Side-chain choices for an antibody Fv against a Bacillales MpsC domain

The surface this antibody covers is a stretch of helix rich in charged side chains, together with neighbouring loops that offer hydrogen-bonding groups and a small nonpolar patch. It belongs to the Na+-translocating membrane potential-generating system MpsC domain-containing protein from Bacillales. All structures and outcomes here come from a structure prediction model, and real binding may differ.

Target sequence: MDQSFKKKLSILYNEINKEMFNVGVQSQKIYTIENQALIYAKINRLPVFNMLGEERKELLLSLESAVASSFKNLLKERIEATFNMPVTAVFKDYDPGTGYICTVISFDKTLTK

Starting Fv: VH: EVQLQQSGAELVKPGASVKLSCTASGFDFEDVSVHWVKQRPEKGLEWIGRILPYNGETKYDPKFQDKATITADTSSNTAYLQLSSLTSEDTAVYYCAGQLDVPTIYWGQGTTLTVSS VL: DIQMTQSPASLSASVGETVTITCRASGNIGMLLAWYQQKQGKSPQLLVYNVKSLTDGVPSRFSGSGSGTQYSLKINSLQPEDFGSYYCQHLGFRGNTFGGGTKLEIK

Predicted structure:
């Protein structure tokens, strides 16, 4: 998969972040390995999540899970529509201590050739 | 030069089947989705379905699920639309379109199908 | 499946006028909306994708807008070459539907 794929994916990922969180990512790097694209990004956490105290921890985890699920669904939909390829899986994890997100998108064919 | 060349006009009888073709040149056939679109006289565009040539996956509008079969042959860069049990309602111009990505869409010239007794 | 309701079905306007064509989806289609122009006897041509992005070579007098289920194509300062039919399309990987079309006639 060429630089055009990585550039389009980078733009699309950033646009979804703006739509959901009203702010894009601080930085991102995209890698392709066989049938997978990995997006490693630094984000700003929404201030409202920082305002919830420890007594609301279970509510915060549930909200973040729901937000992540919605993000993954929107990302899958837009990638499939943009690139004409089925997305077979989306994995996403966030490290709140550092602000990094790792997103892995699996496709049904090799991206690099 | 990118081109989608469709087969010539067809005149067929009700109850028959027909297979229309769409041959691509000037781009990698395995990188596109191939769509088929129906347009009856004085009517709008109707999406029939599409195929991904590289894996053979198809999707159809439910209205055409039992009418149309879309196939592709990557060795000849050709997609096909087969229409079965033809009636006068199938008289239309049929377009193929090759979509490389969202803003990059190439259209064939259309094939006129006439179903007449 | 998503149904697309496009209006008006036909529209007459003079050169220099501004017109708006609307399209309503039966469910939320988000950014997956395109607009096509078709001249009589010709294949359709993509004008707008992702709601408001213009295809290369499309004049800036065309603009798309909308979100959710309501979308519009606006043509400012109509020119003679804008005569033809216009279609909205839900352009998704999992499903596609055209609107009924709008025939734009220049007075």
């Amino acid at each position: 998969m060429d630089q055009s794929f990585k550039k389009k994916l980078s733009i699309l990922y950033n646009e979804i972040n703006k739509e959901m969180f009203n702010v894009g990512v601080q930085s991102q790097k995209i890698y392709t390995i066989e049938n997978q694209a990995l997006i490693y990004a630094k984000i700003n956490r929404l201030p409202v999540f920082n305002m919830l105290g420890e007594e609301r921890k279970e509510l915060l985890l549930s909200l973040e899970s729901a937000v992540a699920s919605s993000f993954k669904n929107l990302l899958k939909e837009r990638i499939e529509a943009t690139f004409n390829m089925p997305v077979t899986a989306v994995f996403k994890d966030y490290d709140p201590g550092t602000g990094y997100i790792c997103t892995v998108i699996s496709f049904d064919k090799t991206l690099t050739k | 030069e990118v081109q989608l060349q469709q087969s010539g006009a067809e005149l067929v009888k009700p109850g028959a089947s027909v297979k229309l073709s769409c041959t691509a040149s000037g781009f990698d056939f395995e990188d596109v989705s191939v769509h088929w679109v129906k347009q009856r006289p004085e009517k709008g565009l109707e999406w029939i379905g599409r195929i991904l040539p590289y894996n053979g996956e198809t999707k159809y509008d439910p209205k055409f699920q039992d009418k149309a079969t879309i196939t592709a042959d990557t060795s000849s860069n050709t997609a096909y639309l087969q229409l079965s049990s033809l009636t006068s309602e199938d008289t239309a111009v049929y377009y193929c379109a090759g979509q490389l990505d969202v803003p990059t869409i190439y259209w064939g010239q259309g094939t006129t199908l006439t179903v007449s007794s | 499946d998503i149904q697309m309701t496009q209006s008006p079905a036909s529209l007459s306007a003079s050169v220099g006028e501004t017109v708006t064509i609307t399209c309503r989806a039966s469910g939320n289609i988000g950014m997956l909306l395109a607009w096509y122009q078709q001249k009589q006897g010709k294949s359709p041509q993509l004008l707008v994708y992702n709601v408001k992005s213009l295809t290369d070579g499309v004049p800036s007098r065309f603009s798309g807008s909308g979100s959710g289920t309501q979308y519009s194509l606006k043509i400012n300062s109509l020119q003679p070459e804008d005569f033809g039919s216009y279609y909205c399309q839900h352009l998704g990987f999992r499903g596609n539907t055209f609107g009924g079309g709008t025939k734009l006639e220049i007075k």

Numbering is sequential along each chain, with no antibody scheme applied, and binder residues are labelled heavy or light. At the start, heavy Ser33, Gln99 and Leu100 meet target Asn84, heavy Tyr54 and Asn55 reach target Asp108, and the light chain lies along target Glu77 to Pro86. Each variant is made from the baseline, the best design so far, and compared with it.

Variant 1. Heavy Asn55→Leu in CDR-H2 likely makes a much poorer binder than the baseline. The asparagine forms a hydrogen bond with target Asp108, which a leucine side chain cannot do. The variant has no reliable modelled position on the target, but placing a nonpolar group beside a carboxylate is a plausible cost. Asparagine stays.

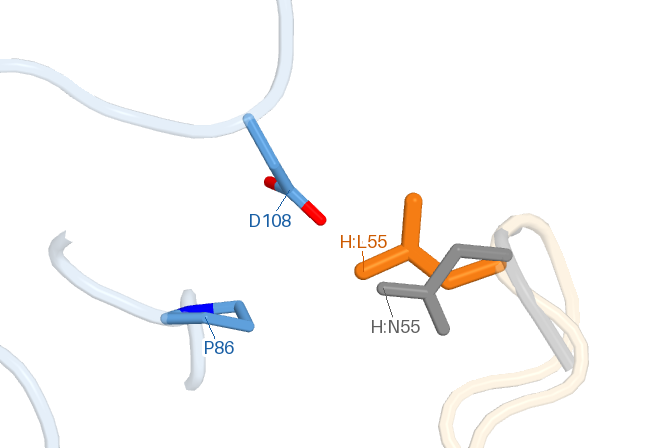
Heavy Asn55→Leu, overlaid on the earlier design's pose near target Pro86 and Asp108, with the old side chain gray, the new one orange and target residues blue. Each close-up shows one of several predicted models, with close polar atoms joined by dashes; only those that persist from model to model count as bonds in the text.

Variant 2. By the model's reckoning, the variant with heavy Tyr54→Ser, heavy Gln99→Val and light Arg94→Asn is a weaker binder than the baseline. The tyrosine hydrogen-bonds to target Asp108 and rests against it and Lys109, the glutamine's backbone bonds to target Asn84, and the arginine pairs with target Glu80 while lying near the like-charged target Lys76. The new contacts are uncertain. Losing the ring or the salt bridge could matter, and all three substitutions are dropped.

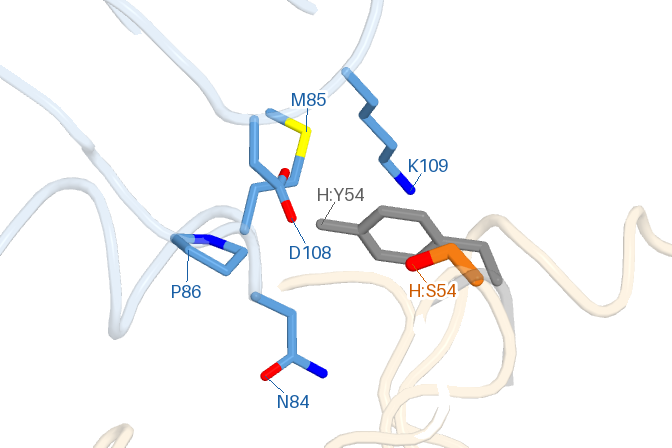
Heavy Tyr54→Ser with target Asn84, Met85, Pro86, Asp108 and Lys109.

Variant 3. Given heavy Ser33→Asn, heavy Leu52→Phe and light Phe93→Asn, the variant is expected to fall far short of the baseline in binding. The original residues surround one target loop: serine bonds to its Asn84, leucine touches its Pro86, and phenylalanine covers Asn84 to Pro86 along with nearby Glu80. No dependable pose emerges. The fit around this loop is probably disturbed, though no one substitution can be blamed, and none is kept.

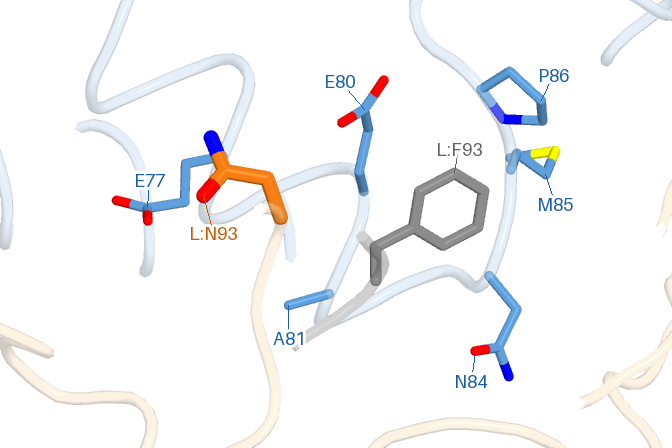
Light Phe93→Asn, overlaid on the earlier pose with target Glu77, Glu80, Ala81 and Asn84 to Pro86.

Variant 4. One would expect the variant with heavy Asn55→Gly, light Phe93→Val and light Arg94→Asn to bind much more weakly than the baseline. It gives up the amide facing target Asp108, the ring over the target's Asn84 loop and the charge paired with target Glu80. Its placement is unresolved, so any of these losses may contribute. The baseline stands.

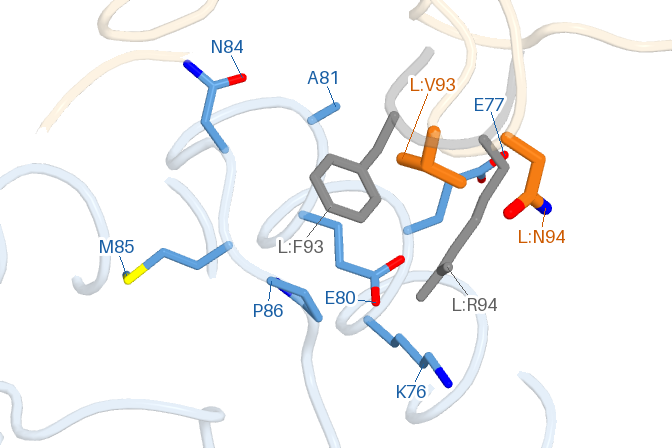
Light Phe93→Val and Arg94→Asn, overlaid on the earlier pose near target Lys76, Glu80 and Asn84 to Pro86.

Variant 5. With heavy Tyr54→Thr and heavy Leu100→Gln, predicted binding goes down sharply. The leucine bonds to target Asn84 through its backbone, which glutamine could in principle also do, whereas threonine lacks the tyrosine's reach toward target Asp108 and Lys109. That makes the missing ring the likelier cause, although there is no trustworthy pose to confirm it. Neither substitution is retained.

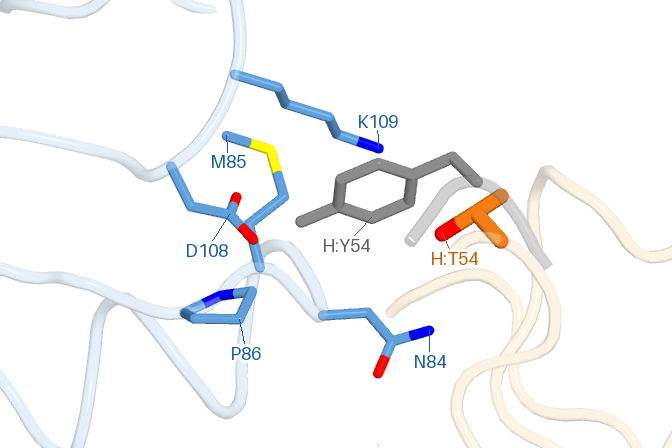
Heavy Tyr54→Thr beside target Asn84 to Pro86, Asp108 and Lys109.

Variant 6. Heavy Leu52→Tyr with heavy Asn55→Asp likely gives a far poorer binder than the baseline. A bulkier group replaces the leucine against target Pro86, and an acid replaces the amide bonded to target Asp108. Crowding and charge repulsion are both possible, but the model cannot place the variant with confidence. The pair is set aside.

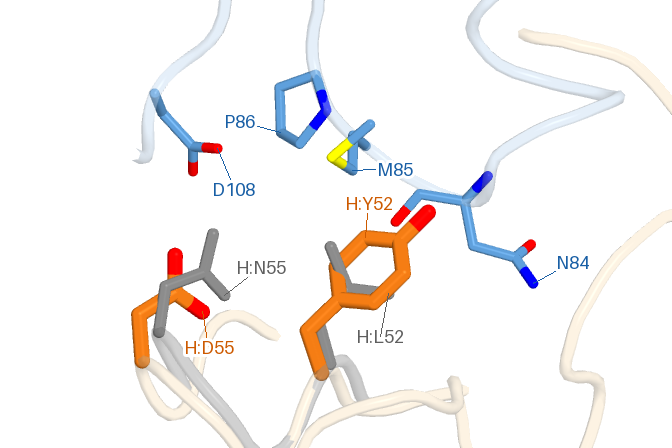
Heavy Leu52→Tyr and Asn55→Asp, overlaid on the earlier pose with target Asn84 to Pro86 and Asp108.

Variant 7. As modelled, the heavy Tyr54→Asp variant is a much weaker binder than the baseline. Its contacts cannot be assigned, but aspartate removes the ring that lies against target Asp108 and Lys109 and may repel the former. Together with the serine and threonine variants, this suggests that short side chains cannot do the job of tyrosine, which stays.

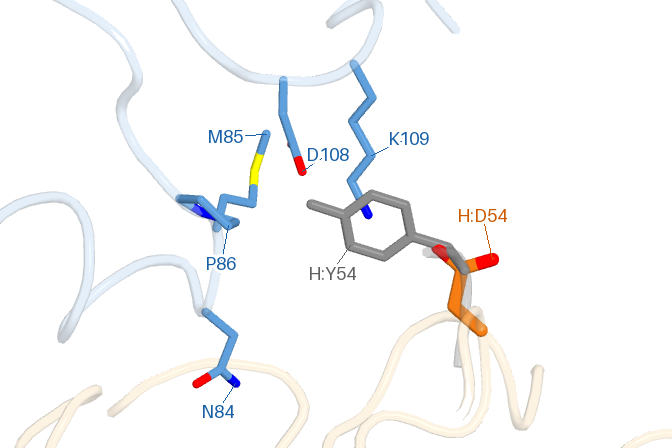
Heavy Tyr54→Asp near target Asn84 to Pro86, Asp108 and Lys109.

Variant 8. Given light Leu91→Ile in CDR-L3, the variant is expected to fall short of the baseline. The leucine only grazes target Ala81, and the variant has no settled pose, so the contacts do not explain the loss. Leucine is retained.

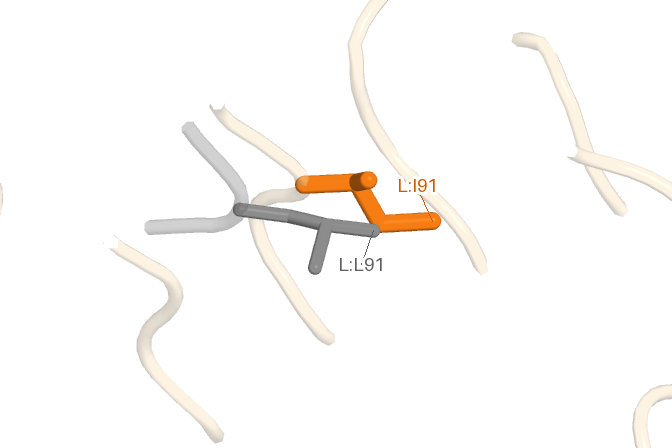
Light Leu91→Ile, with no target residue close enough to be drawn.

Variant 9. One would expect light Phe93→His to make the Fv bind far more weakly than the baseline. Phenylalanine lies across target Glu80, Asn84, Met85 and Pro86, while the position of histidine is uncertain. A large nonpolar ring seems to be needed, which also fits the variants carrying asparagine or valine here. The starting design remains the baseline.

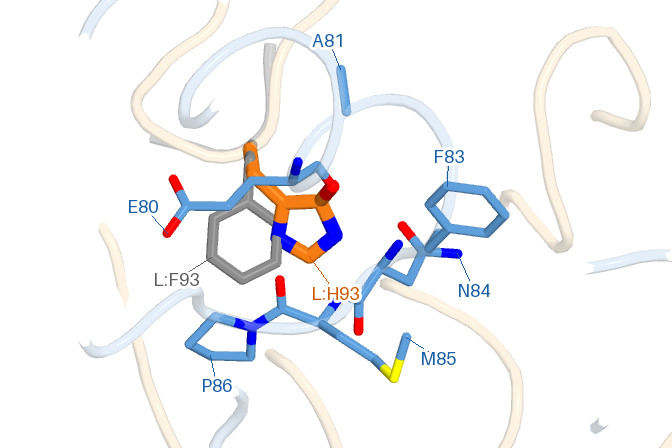
Light Phe93→His with target Glu80, Ala81 and Phe83 to Pro86.

Variant 10. With light Ser53→His in CDR-L2, predicted binding goes up. Serine has no consistent partner, whereas the longer histidine reaches target Glu15 and forms a hydrogen bond, probably the source of the gain. Elsewhere, the backbone of light Gly30 gains a bond to target Arg78, while light Met31 and Leu32 lose their packing against target Arg78 and Glu77, respectively. This variant becomes the baseline.

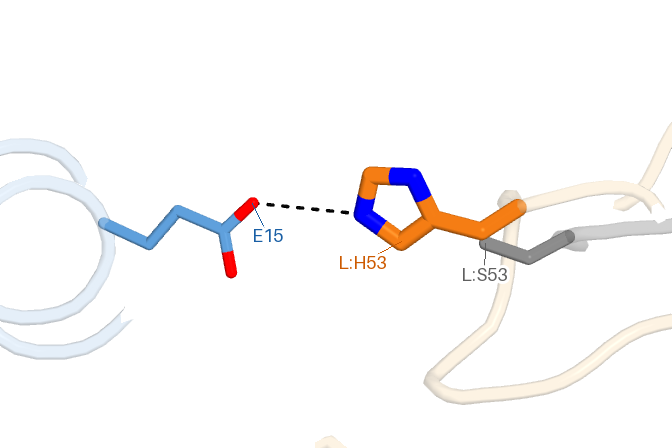
Light Ser53→His and target Glu15.

Variant 11. Heavy Asp31→Glu with heavy Glu57→Arg is likely on par with the baseline. The aspartate, paired with target Lys109 at the start, pairs with target Lys113 in this baseline. Its replacement loses that bridge and only brushes target Asn84, which suggests that the bridge is dispensable. Heavy position 57 hardly touches target Pro86 with either side chain. Neither substitution is carried forward.

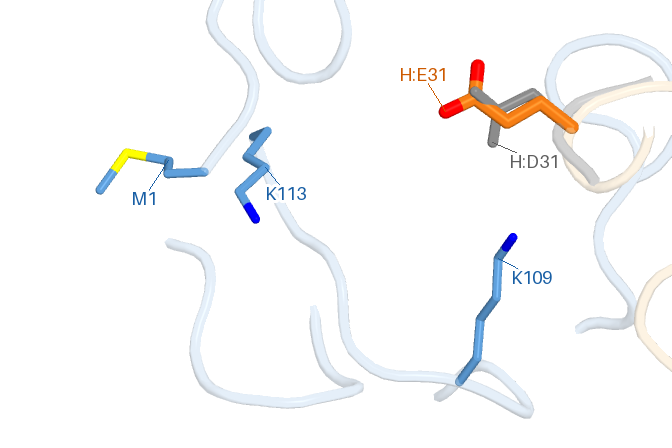
Heavy Asp31→Glu with target Met1, Lys109 and Lys113.

Variant 12. By the model's reckoning, the variant with heavy Asp101→Thr, heavy Thr104→Arg and light Gly30→Asn is a stronger binder than the baseline. In CDR-H3, heavy position 101 trades a salt bridge with target Lys8 for packing against target Lys8, Thr82 and Phe83, while heavy position 104 makes no lasting contact before or after. In CDR-L1, glycine offers only a backbone bond to target Arg78; asparagine hydrogen-bonds to target Glu77, Arg78 and the backbone of Leu74, and also rests against that leucine. An amide, being both donor and acceptor, plausibly suits this mixed patch, though its share of the gain is not isolated. Heavy Val102 adds backbone bonds to target Lys8 and Thr82, light Met31 regains target Arg78, and heavy Leu100 loses its bond to target Asn84. All three substitutions enter the baseline.

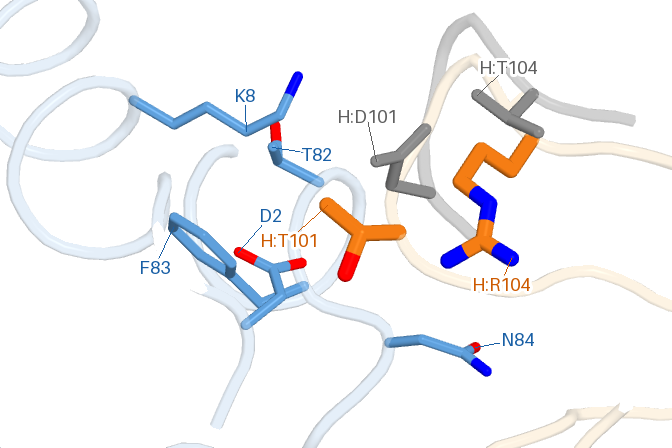
Heavy Asp101→Thr and Thr104→Arg with target Asp2, Lys8 and Thr82 to Asn84.

Variant 13. Given light Asn30→Arg, binding is expected to fall below that of the baseline. Arginine still touches target Leu74, has a backbone bond to target Arg78 and forms a salt bridge with target Glu77, but the amide's hydrogen bonds are gone. Heavy Val102, light Met31 and light Phe93 also lose contacts with target Lys8, Arg78 and Ala81, respectively. A charge pair apparently does not make up for the compact network of asparagine, which stays.

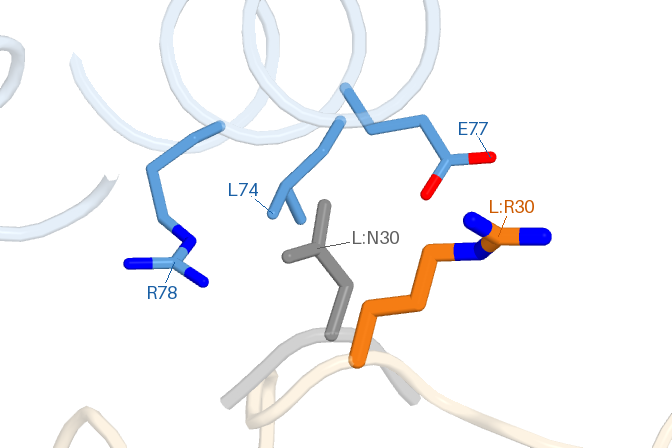
Light Asn30→Arg with target Leu74, Glu77 and Arg78.

Variant 14. One would expect the variant with heavy Val102→Ala and heavy Pro103→Asp to bind more tightly than the baseline. Alanine preserves the packing and backbone-to-backbone bond with target Thr82 but loses the bond to target Lys8. Aspartate forms a salt bridge with that lysine, which proline scarcely reaches. Restoring an acidic partner may help, as may a reshaped loop. Heavy Gln99, light Asn30 and light Asn50 gain contacts with target Asn84, Glu77 and Thr82, respectively, while heavy Leu52, Tyr54 and Thr101 lose packing against target Pro86, Lys109 and Lys8. Both substitutions are kept.

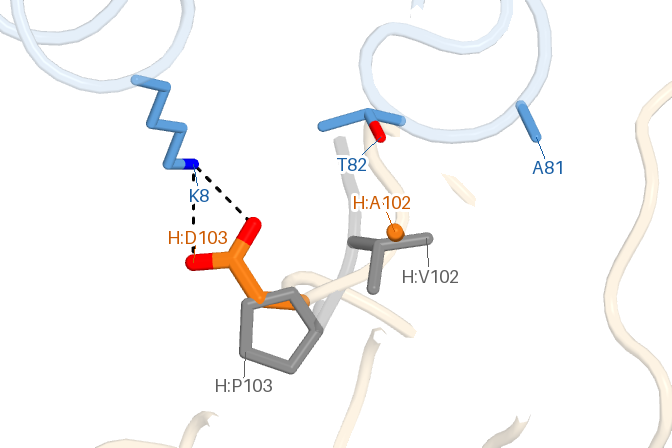
Heavy Val102→Ala and Pro103→Asp with target Lys8, Ala81 and Thr82.

Variant 15. With heavy Gln99→Ile, predicted binding stays about level with the baseline. Isoleucine loses the glutamine's packing against target Asn84 but keeps the backbone hydrogen bond, suggesting that the main chain matters more here. Glutamine stays.

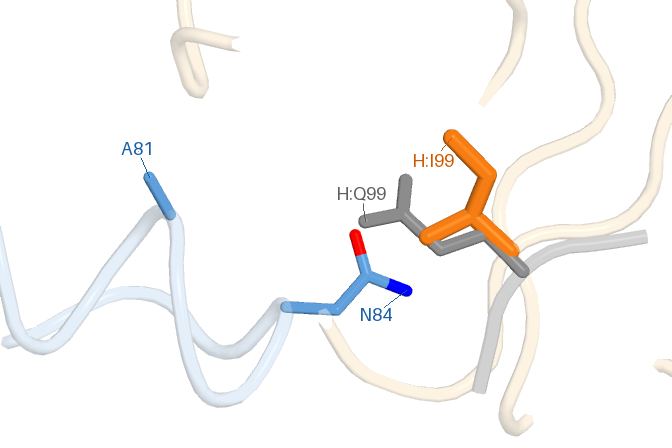
Heavy Gln99→Ile with target Ala81 and Asn84.

The best design is variant 14, which carries heavy Asp101→Thr, Val102→Ala, Pro103→Asp and Thr104→Arg, and light Gly30→Asn and Ser53→His. Its interface is modelled with confidence, and it is predicted to bind far better than the start.

Final Fv: VH: EVQLQQSGAELVKPGASVKLSCTASGFDFEDVSVHWVKQRPEKGLEWIGRILPYNGETKYDPKFQDKATITADTSSNTAYLQLSSLTSEDTAVYYCAGQLTADRIYWGQGTTLTVSS VL: DIQMTQSPASLSASVGETVTITCRASGNINMLLAWYQQKQGKSPQLLVYNVKHLTDGVPSRFSGSGSGTQYSLKINSLQPEDFGSYYCQHLGFRGNTFGGGTKLEIK

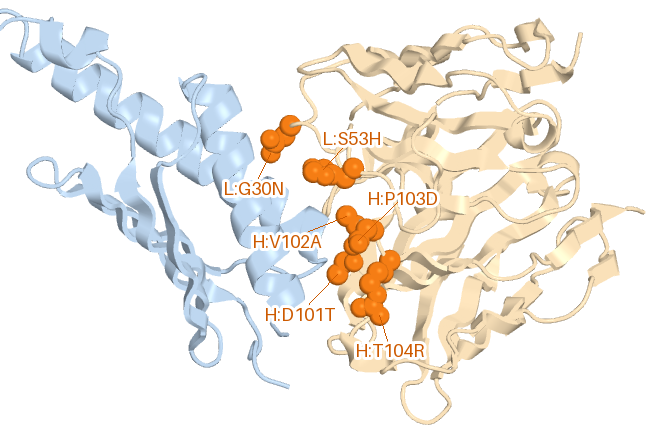
The whole final complex, with the target pale blue, the binder pale orange and side chains that differ from the start as orange spheres.

The predictions favor two aromatic anchors: light Phe93 over the target's Asn84 to Pro86 loop, and heavy Tyr54 at target Asp108. Heavy Ser33 and the backbone of heavy Gln99 hold target Asn84, and light Arg94 pairs with target Glu80. Along the helices, the predictions favor a hydrogen-bonding side chain at light 53 long enough to reach target Glu15. They also favor an amide at light 30 for target Leu74, Glu77 and Arg78, small residues at heavy 101 and 102 near target Thr82, and an acid at heavy 103 for target Lys8, though these gains appear only in combinations.

They argue against shrinking either anchor, and against arginine at light 30, leucine at heavy 55 and isoleucine at light 91. Those last two positions deserve caution even though neither makes a firm contact in the final model.